Scientist: The target is a DUF2087 domain-containing protein from Actinomycetota: MTEIPVNRAKRRLVLERLAQEFEPGLRYDERTVNAVLQLFHADHATLRRYLVDEGLLTRAEGVYWRTGGRVGPPAGSYE

The starting binder is a nanobody, numbered sequentially along its chain: QVQLVESGGGSVQAGGSLRLSCAASGNISSSYLVGWFRQAPGKEREGVAALKSLLDFTYYADSVKGRFTVSLDNAKNTVYLQMNSLKPEDTALYYCAARGGLGLRGLTRPESYDYWGQGTQVTVSA

Predicted starting complex, target first:
């Protein structure tokens, strides 16, 4: 990904794909979240803020967890 | 293709330690996600620990946190699971698994891993 979409609907689709990197039920420190997001875009701080603002991640005291987005693949392992 | 071979299993009394090894035939780069799974008789396979060296990332299941440590020896192309303070409930067949790709997606899900070892038995007696 070379840039973050300015269109909110397109940006949401990108953010939902990024949210899949974080497994529901697990907790991640901010350093780990940054390291994962940096694989996809240099401005990981902006991506992280969007993920929280869109409700895909929640944070408290430097700990992040998944609160939105698709949970697991459906039976048959299709998109 | 990556081939994985586990070793280091055995029998030990409760409170003891074992170190499992997962030797890879292909080059397990720092970008691979390597997971340790275990399956006790009558139970489902569960994720125990995982490591992705590129991200300086480790994961431990709550049941083993503080007792198990996962690490990588790049020179030997081998991932280790150091198991301390072993309990009878740790008795299981232990597997290592690996996959390439970016990120951490599916790190505790067995179906997310492409390469599997044949397993090494760990038995902890009371």
């Amino acid at each position: 990904m070379t840039e973050i979409p300015v269109n909110r609907a397109k940006r949401r689709l990108v953010l939902e794909r990024l949210a899949q990197e974080f497994e529901p039920g697990l907790r991640y420190d901010e350093r780990t979240v940054n390291a994962v997001l940096q694989l996809f875009h240099a401005d990981h701080a902006t991506l992280r803020r969007y993920l929280v603002d869109e409700g895909l991640l929640t944070r408290a005291e430097g700990v992040y967890w998944r609160t939105g987005g698709r949970v697991g693949p459906p039976a048959g392992s299709y998109e | 293709q990556v081939q994985l071979v586990e070793s280091g299993g055995g029998s030990v009394q409760a409170g003891g330690s074992l170190r499992l090894s997962c030797a890879a035939s292909g080059n397990i780069s720092s970008s691979y996600l390597v997971g340790w799974f275990r399956q006790a008789p009558g139970k489902e396979r569960e994720g125990v620990a995982a490591l992705k060296s590129l991200l300086d990332f480790t994961y431990y299941a709550d049941s083993v946190k503080g007792r198990f440590t996962v690490s990588l020896d790049n020179a030997k192309n081998t991932v280790y699971l150091q198991m301390n303070s072993l309990k009878p409930e740790d008795t299981a067949l232990y597997y290592c698994a690996a996959r390439g790709g970016l990120g951490l997606r599916g790190l505790t899900r067995p179906e997310s891993y492409d390469y599997w070892g044949q397993g090494t038995q760990v038995t902890v007696s009371a």

Where does it sit?

Colleague: On a patch of helices and loops. The target offers hydrophobic A35, V36, L39 and F40, with L26 in a loop, and hydrogen-bonding partners at E21, E23 and R31. The binder reaches them with CDR2 and CDR3. Every structure here, and every gain, loss or neutral effect, is computed rather than measured.

Scientist: In the first trial, does V34L/F57Y/G100Q/L102R leave affinity intact?

Colleague: Predicted affinity actually increases, and this becomes the reference, the best design so far, on which further replacements are made. In CDR2, Y57 keeps its packing against target T32 and adds Y28, while binder L55 gains target V36. In CDR3, R102 rests on target F40 as leucine does. Binder positions 34 and 100 make no steady contact. No single replacement can take the credit.

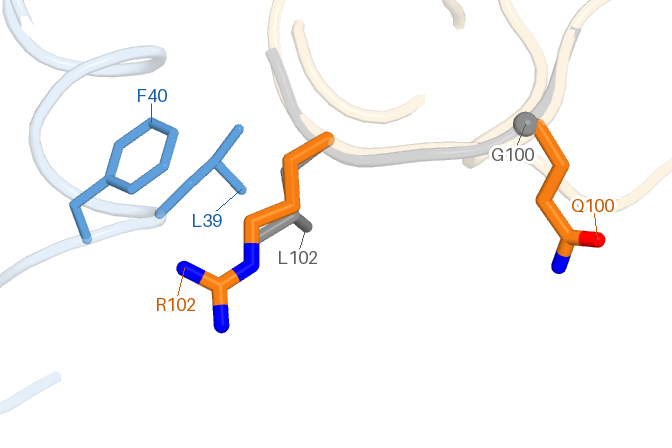
L102R and G100Q, with old side chains gray, new ones orange, and target L39 and F40 blue. Here and below, any dashes link polar atoms that lie close in one sampled model; a bond that most other predictions lack is treated as absent in the text.

Scientist: Is binding better after Y59N/L104N/L107I/T108Q, or not?

Colleague: It's predicted to be far worse, with no reliable placement of the binder. In the reference, Y59 and L107 cover target L26, L104 meets target V36, and T108 hydrogen-bonds to target E23. Polar asparagines probably suit the hydrophobic spots poorly.

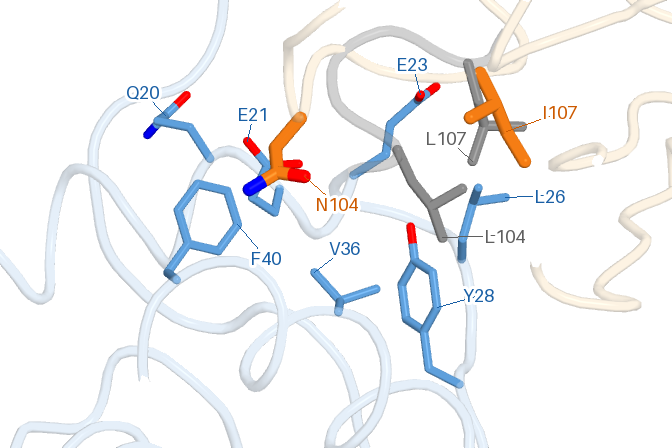
L104N and L107I on the reference pose, near target E21, L26 and V36.

Scientist: T108V would impair recognition of the target. True?

Colleague: Not true; predicted recognition stays steady, and the reference keeps threonine. Valine lacks the hydroxyl, and both hydrogen bonds to target E23 disappear, though packing remains. That glutamate gains a backbone hydrogen bond with binder G106 and a salt bridge with binder R109, which may compensate.

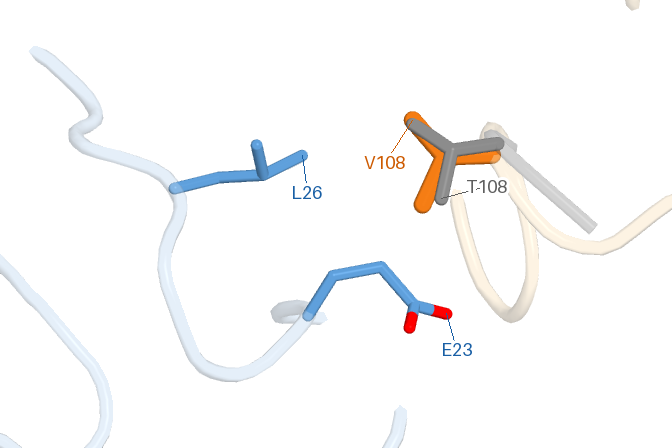
T108V beside target E23 and L26.

Scientist: Does Y59D/G103D/L104M/R109I leave affinity intact?

Colleague: No, predicted affinity drops sharply, and the pose becomes uncertain. Binder Y59 ordinarily lies against target L26, and G103 grazes target E21 and L39. Aspartates there would plausibly put charge against leucines and repel the glutamate.

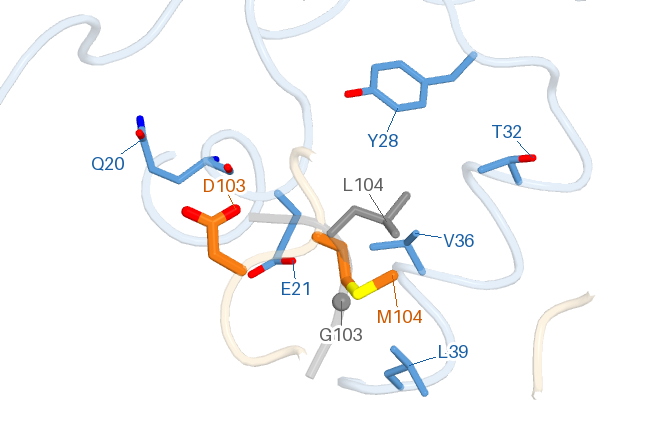
L104M and G103D on the reference pose, near target E21, V36 and L39.

Scientist: Is binding better after L55W/L104K/R105W/T108R?

Colleague: No, it's modelled as far worse, without a dependable complex. All four original residues combine packing with backbone hydrogen bonds to the target. Tryptophans may be too bulky for that fit, and lysine would bring charge to hydrophobic target V36.

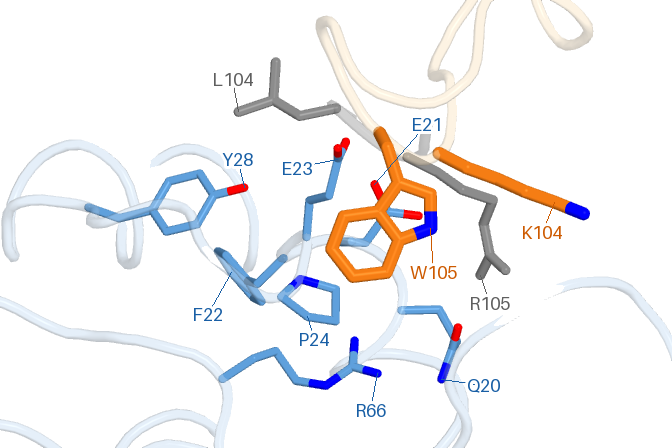
R105W and L104K on the reference pose, near target Q20, E21 and Y28.

Scientist: Y32D/R102P would impair recognition. True?

Colleague: True, in the prediction. Position 32, in CDR1, has no steady contact either way. Binder P102 gives up arginine's packing on target F40, only brushing E21 and L39, and binder L55 loses target V36. Thinner coverage of the hydrophobic patch may be the cost.

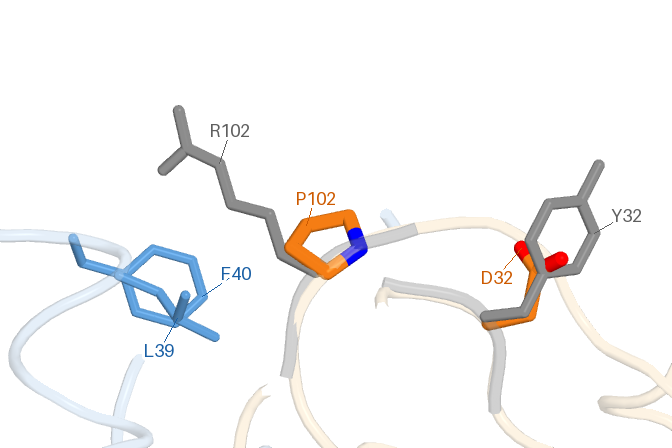
R102P and Y32D, with target L39 and F40.

Scientist: Does affinity survive L55I/Y57I intact?

Colleague: No, computed affinity drops. Binder I55 still covers target A35, V36 and L39 but lacks the backbone hydrogen bond to R31. Binder I57 keeps target T32 and trades Y28 for A35. Losing that bond or the aromatic ring may outweigh the packing gained elsewhere.

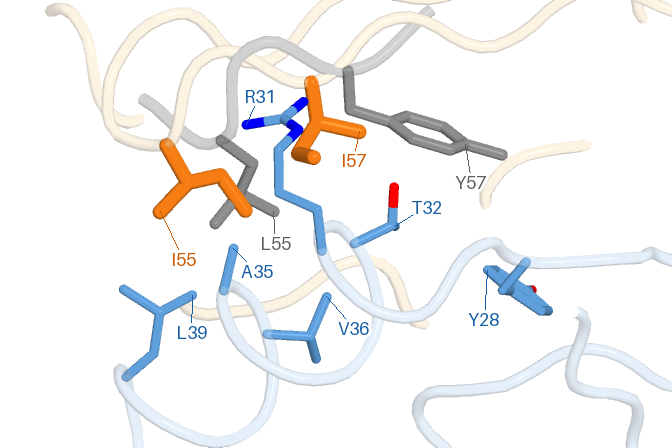
L55I and Y57I among target Y28, R31, T32 and A35.

Scientist: Is binding better after G103L/L104P, or not?

Colleague: It's expected to be far worse, and no trustworthy pose emerges. Binder L104 normally sits against target V36 and makes a backbone hydrogen bond to E21. Proline has no amide hydrogen and restricts the backbone, while leucine in place of glycine may crowd the loop.

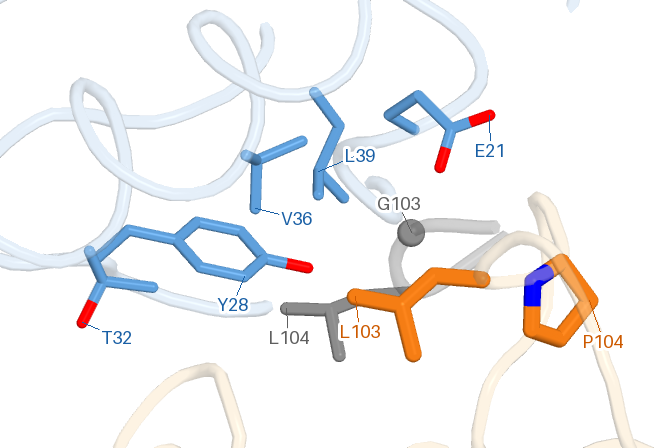
L104P and G103L on the reference pose, near target E21, V36 and L39.

Scientist: R102P/R105G would impair recognition. True?

Colleague: True, predicted recognition suffers. This time binder P102 retains target F40. Binder G105 keeps the backbone hydrogen bond to target E21 but has no side chain to lay against Q20 and E21. That loss may matter, though the proline could also contribute.

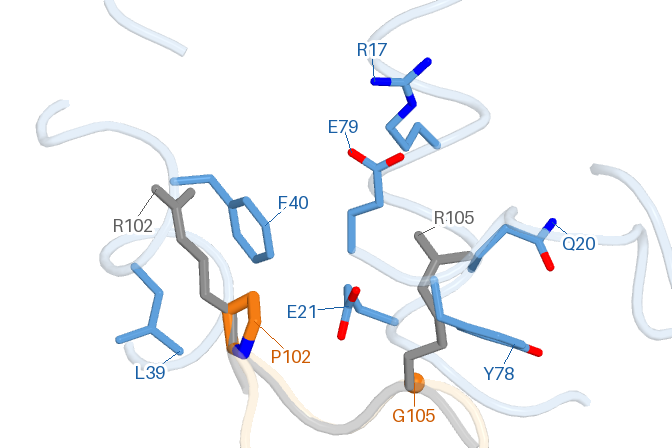
R105G and R102P, with target Q20, E21 and F40.

Scientist: Does Y57F/R102T/G103H/L107F leave affinity intact?

Colleague: No, modelled affinity falls steeply, leaving the binder's position unresolved. The replacements alter residues facing target Y28, F40 and L26 all at once. Histidine may also fit badly where CDR3 has glycine, but this trial cannot separate the causes.

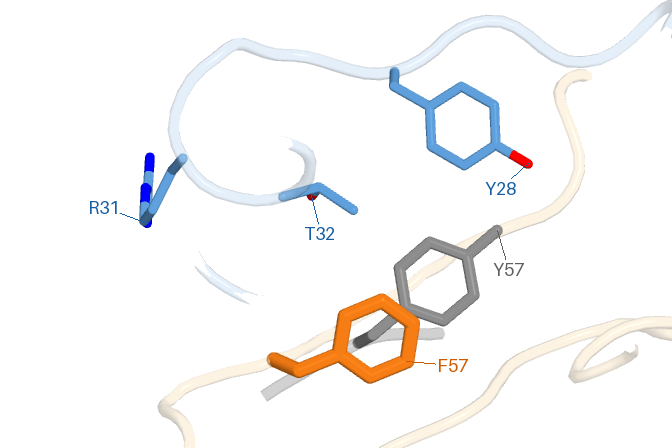
Y57F beside target Y28, R31 and T32.

Scientist: Is binding better after S29D?

Colleague: Not better; it's predicted to be about the same, so the reference stands. Neither serine nor aspartate at this CDR1 position steadily touches the target, which probably explains why the charge is tolerated.

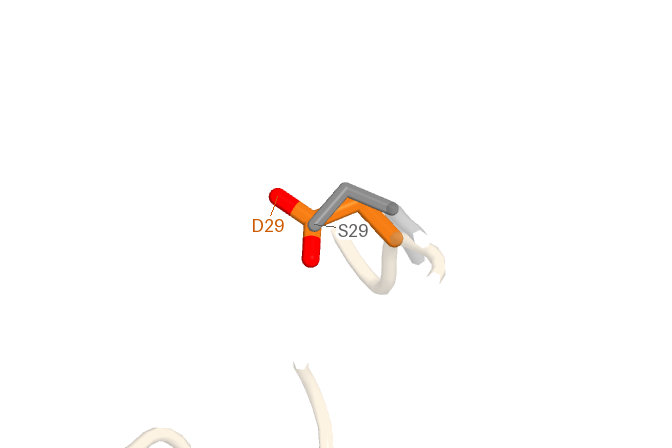
S29D, with no target residue close enough to draw.

Scientist: Y59F would impair recognition. True?

Colleague: Not true; computed recognition holds steady, and the reference keeps tyrosine. Either ring rests against target L26, suggesting that the hydroxyl adds little.

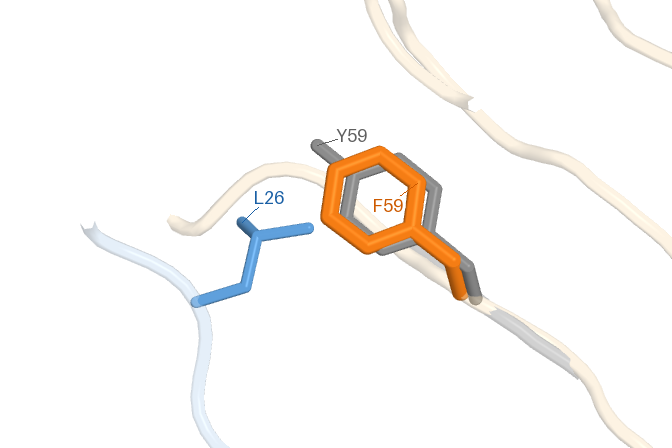
Y59F beside target L26.

Scientist: Does G101P/D114K leave affinity intact?

Colleague: Predicted affinity actually increases, making this the new reference. Neither original CDR3 residue has a steady contact; afterwards P101 just grazes target E79, and K114 still has none. The contacts don't explain the gain. A stiffer loop or more positive charge toward the target's glutamates might.

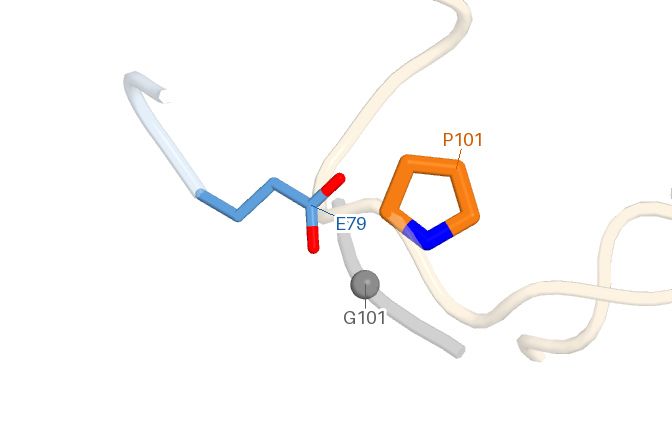
G101P near target E79.

Scientist: Is binding better after R99Y, or not?

Colleague: Better, yes, by prediction, and it joins the reference. Binder R99 forms a salt bridge with target E79, whereas tyrosine makes no steady contact. Binder L107 also loses a backbone hydrogen bond to target E23. These losses can't account for the result; perhaps tyrosine supports the shape of CDR3.

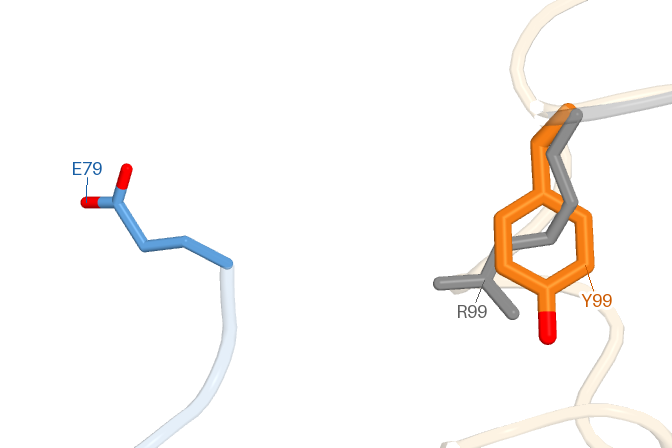
R99Y near target E79.

Scientist: L54F/D56N/Y59D/R105E would impair recognition. True?

Colleague: True, severely so in the prediction, which finds no convincing pose. Binder R105 normally lies along target Q20 and E21, so glutamate there would face a like charge. Aspartate also removes the ring covering target L26. Either could contribute.

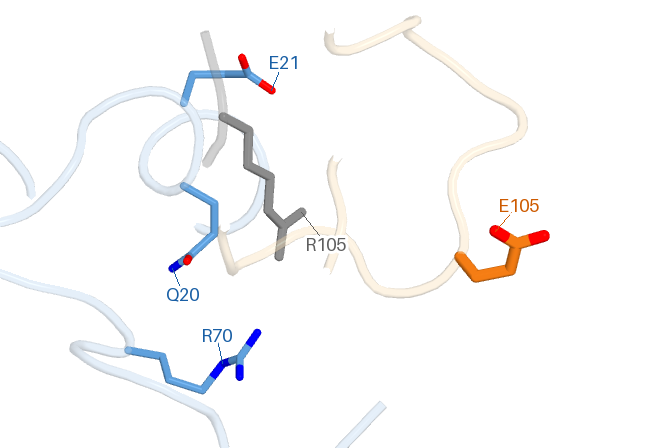
R105E on the reference pose, near target Q20, E21 and R70.

Scientist: Does L54V/L55N leave affinity intact?

Colleague: No, expected affinity drops a long way. Binder position 54 loses only a glancing contact with target L39. Binder N55 loses the backbone hydrogen bond to target R31 and merely skims A35, V36 and L39. A polar amide seems a poor substitute for leucine here, even with a new salt bridge between binder D56 and target R31.

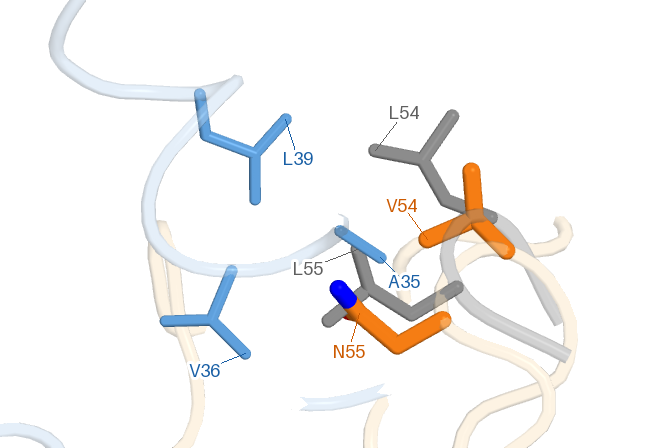
L55N and L54V, with target A35, V36 and L39.

Scientist: Is binding better after L54R/L55P/R102K/R109K?

Colleague: No, it's predicted to be worse. Binder K102 preserves arginine's hydrogen bond to the backbone of target L39 and its packing on F40, and binder K109 gains a salt bridge with target E23. But P55 loses target V36, and binder positions 55 and 56 both lose their backbone hydrogen bonds to target R31. The loosened CDR2 probably dominates.

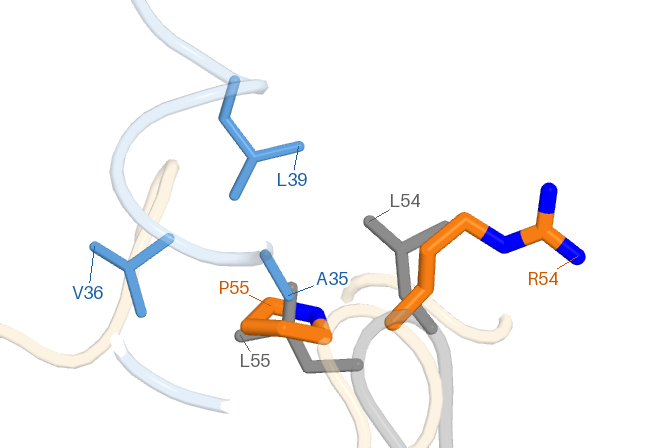
L55P and L54R, with target A35, V36 and L39.

Scientist: L55T/D56F/G103L/T108I would impair recognition. True?

Colleague: True, modelled recognition is far poorer, with no credible placement. Threonine offers less hydrophobic surface than binder L55, isoleucine lacks a hydroxyl for target E23, and binder position 103 again gains bulk. Their separate effects are unknown.

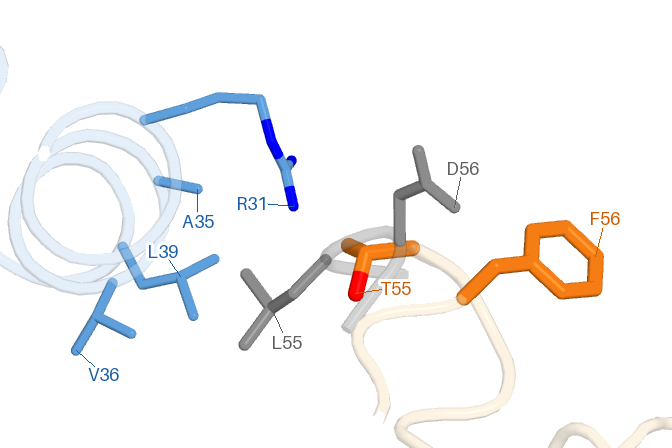
L55T and D56F on the reference pose, near target R31, A35, V36 and L39.

Scientist: Which design comes out best overall?

Colleague: The one carrying V34L/F57Y/R99Y/G100Q/G101P/L102R/D114K. It is predicted to bind far better than the start, with a confidently modelled interface: QVQLVESGGGSVQAGGSLRLSCAASGNISSSYLLGWFRQAPGKEREGVAALKSLLDYTYYADSVKGRFTVSLDNAKNTVYLQMNSLKPEDTALYYCAAYQPRGLRGLTRPESYKYWGQGTQVTVSA

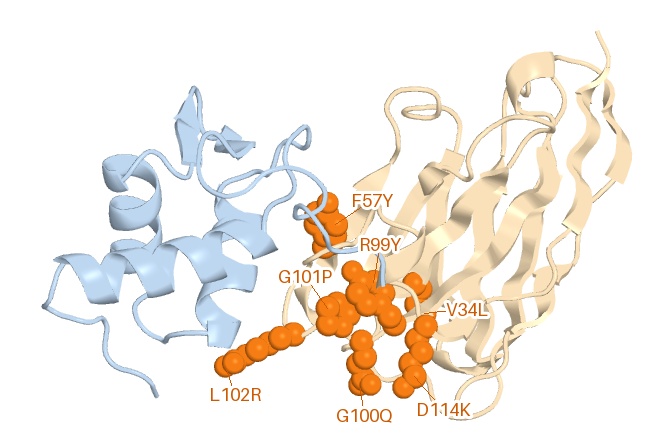
The final complex, with the target pale blue, the binder pale orange, and side chains differing from the start as orange spheres.

Scientist: So what does this target want from a binder?

Colleague: The predictions favor hydrophobic packing framed by backbone hydrogen bonds. In CDR2, that means leucine at 55 over target A35, V36 and L39, with binder 55 and 56 bonded to target R31. They also favor tyrosine at 57 against target Y28 and T32, and an aromatic ring at 59 on target L26.

In CDR3, they favor a long side chain such as arginine at 102 on target F40, leucine at 104 on target Y28 and V36, and leucine at 107 on target L26. Binder R105 lies along target Q20 and E21, and threonine or valine at 108 meets target E23. Away from the main contacts, binder Y99 and the P101/K114 pair are favored too.

They argue against polar residues or proline at binder 55 and 104, acids at 59 or 105, and replacing G103, although those warnings all come from trials with several replacements at once.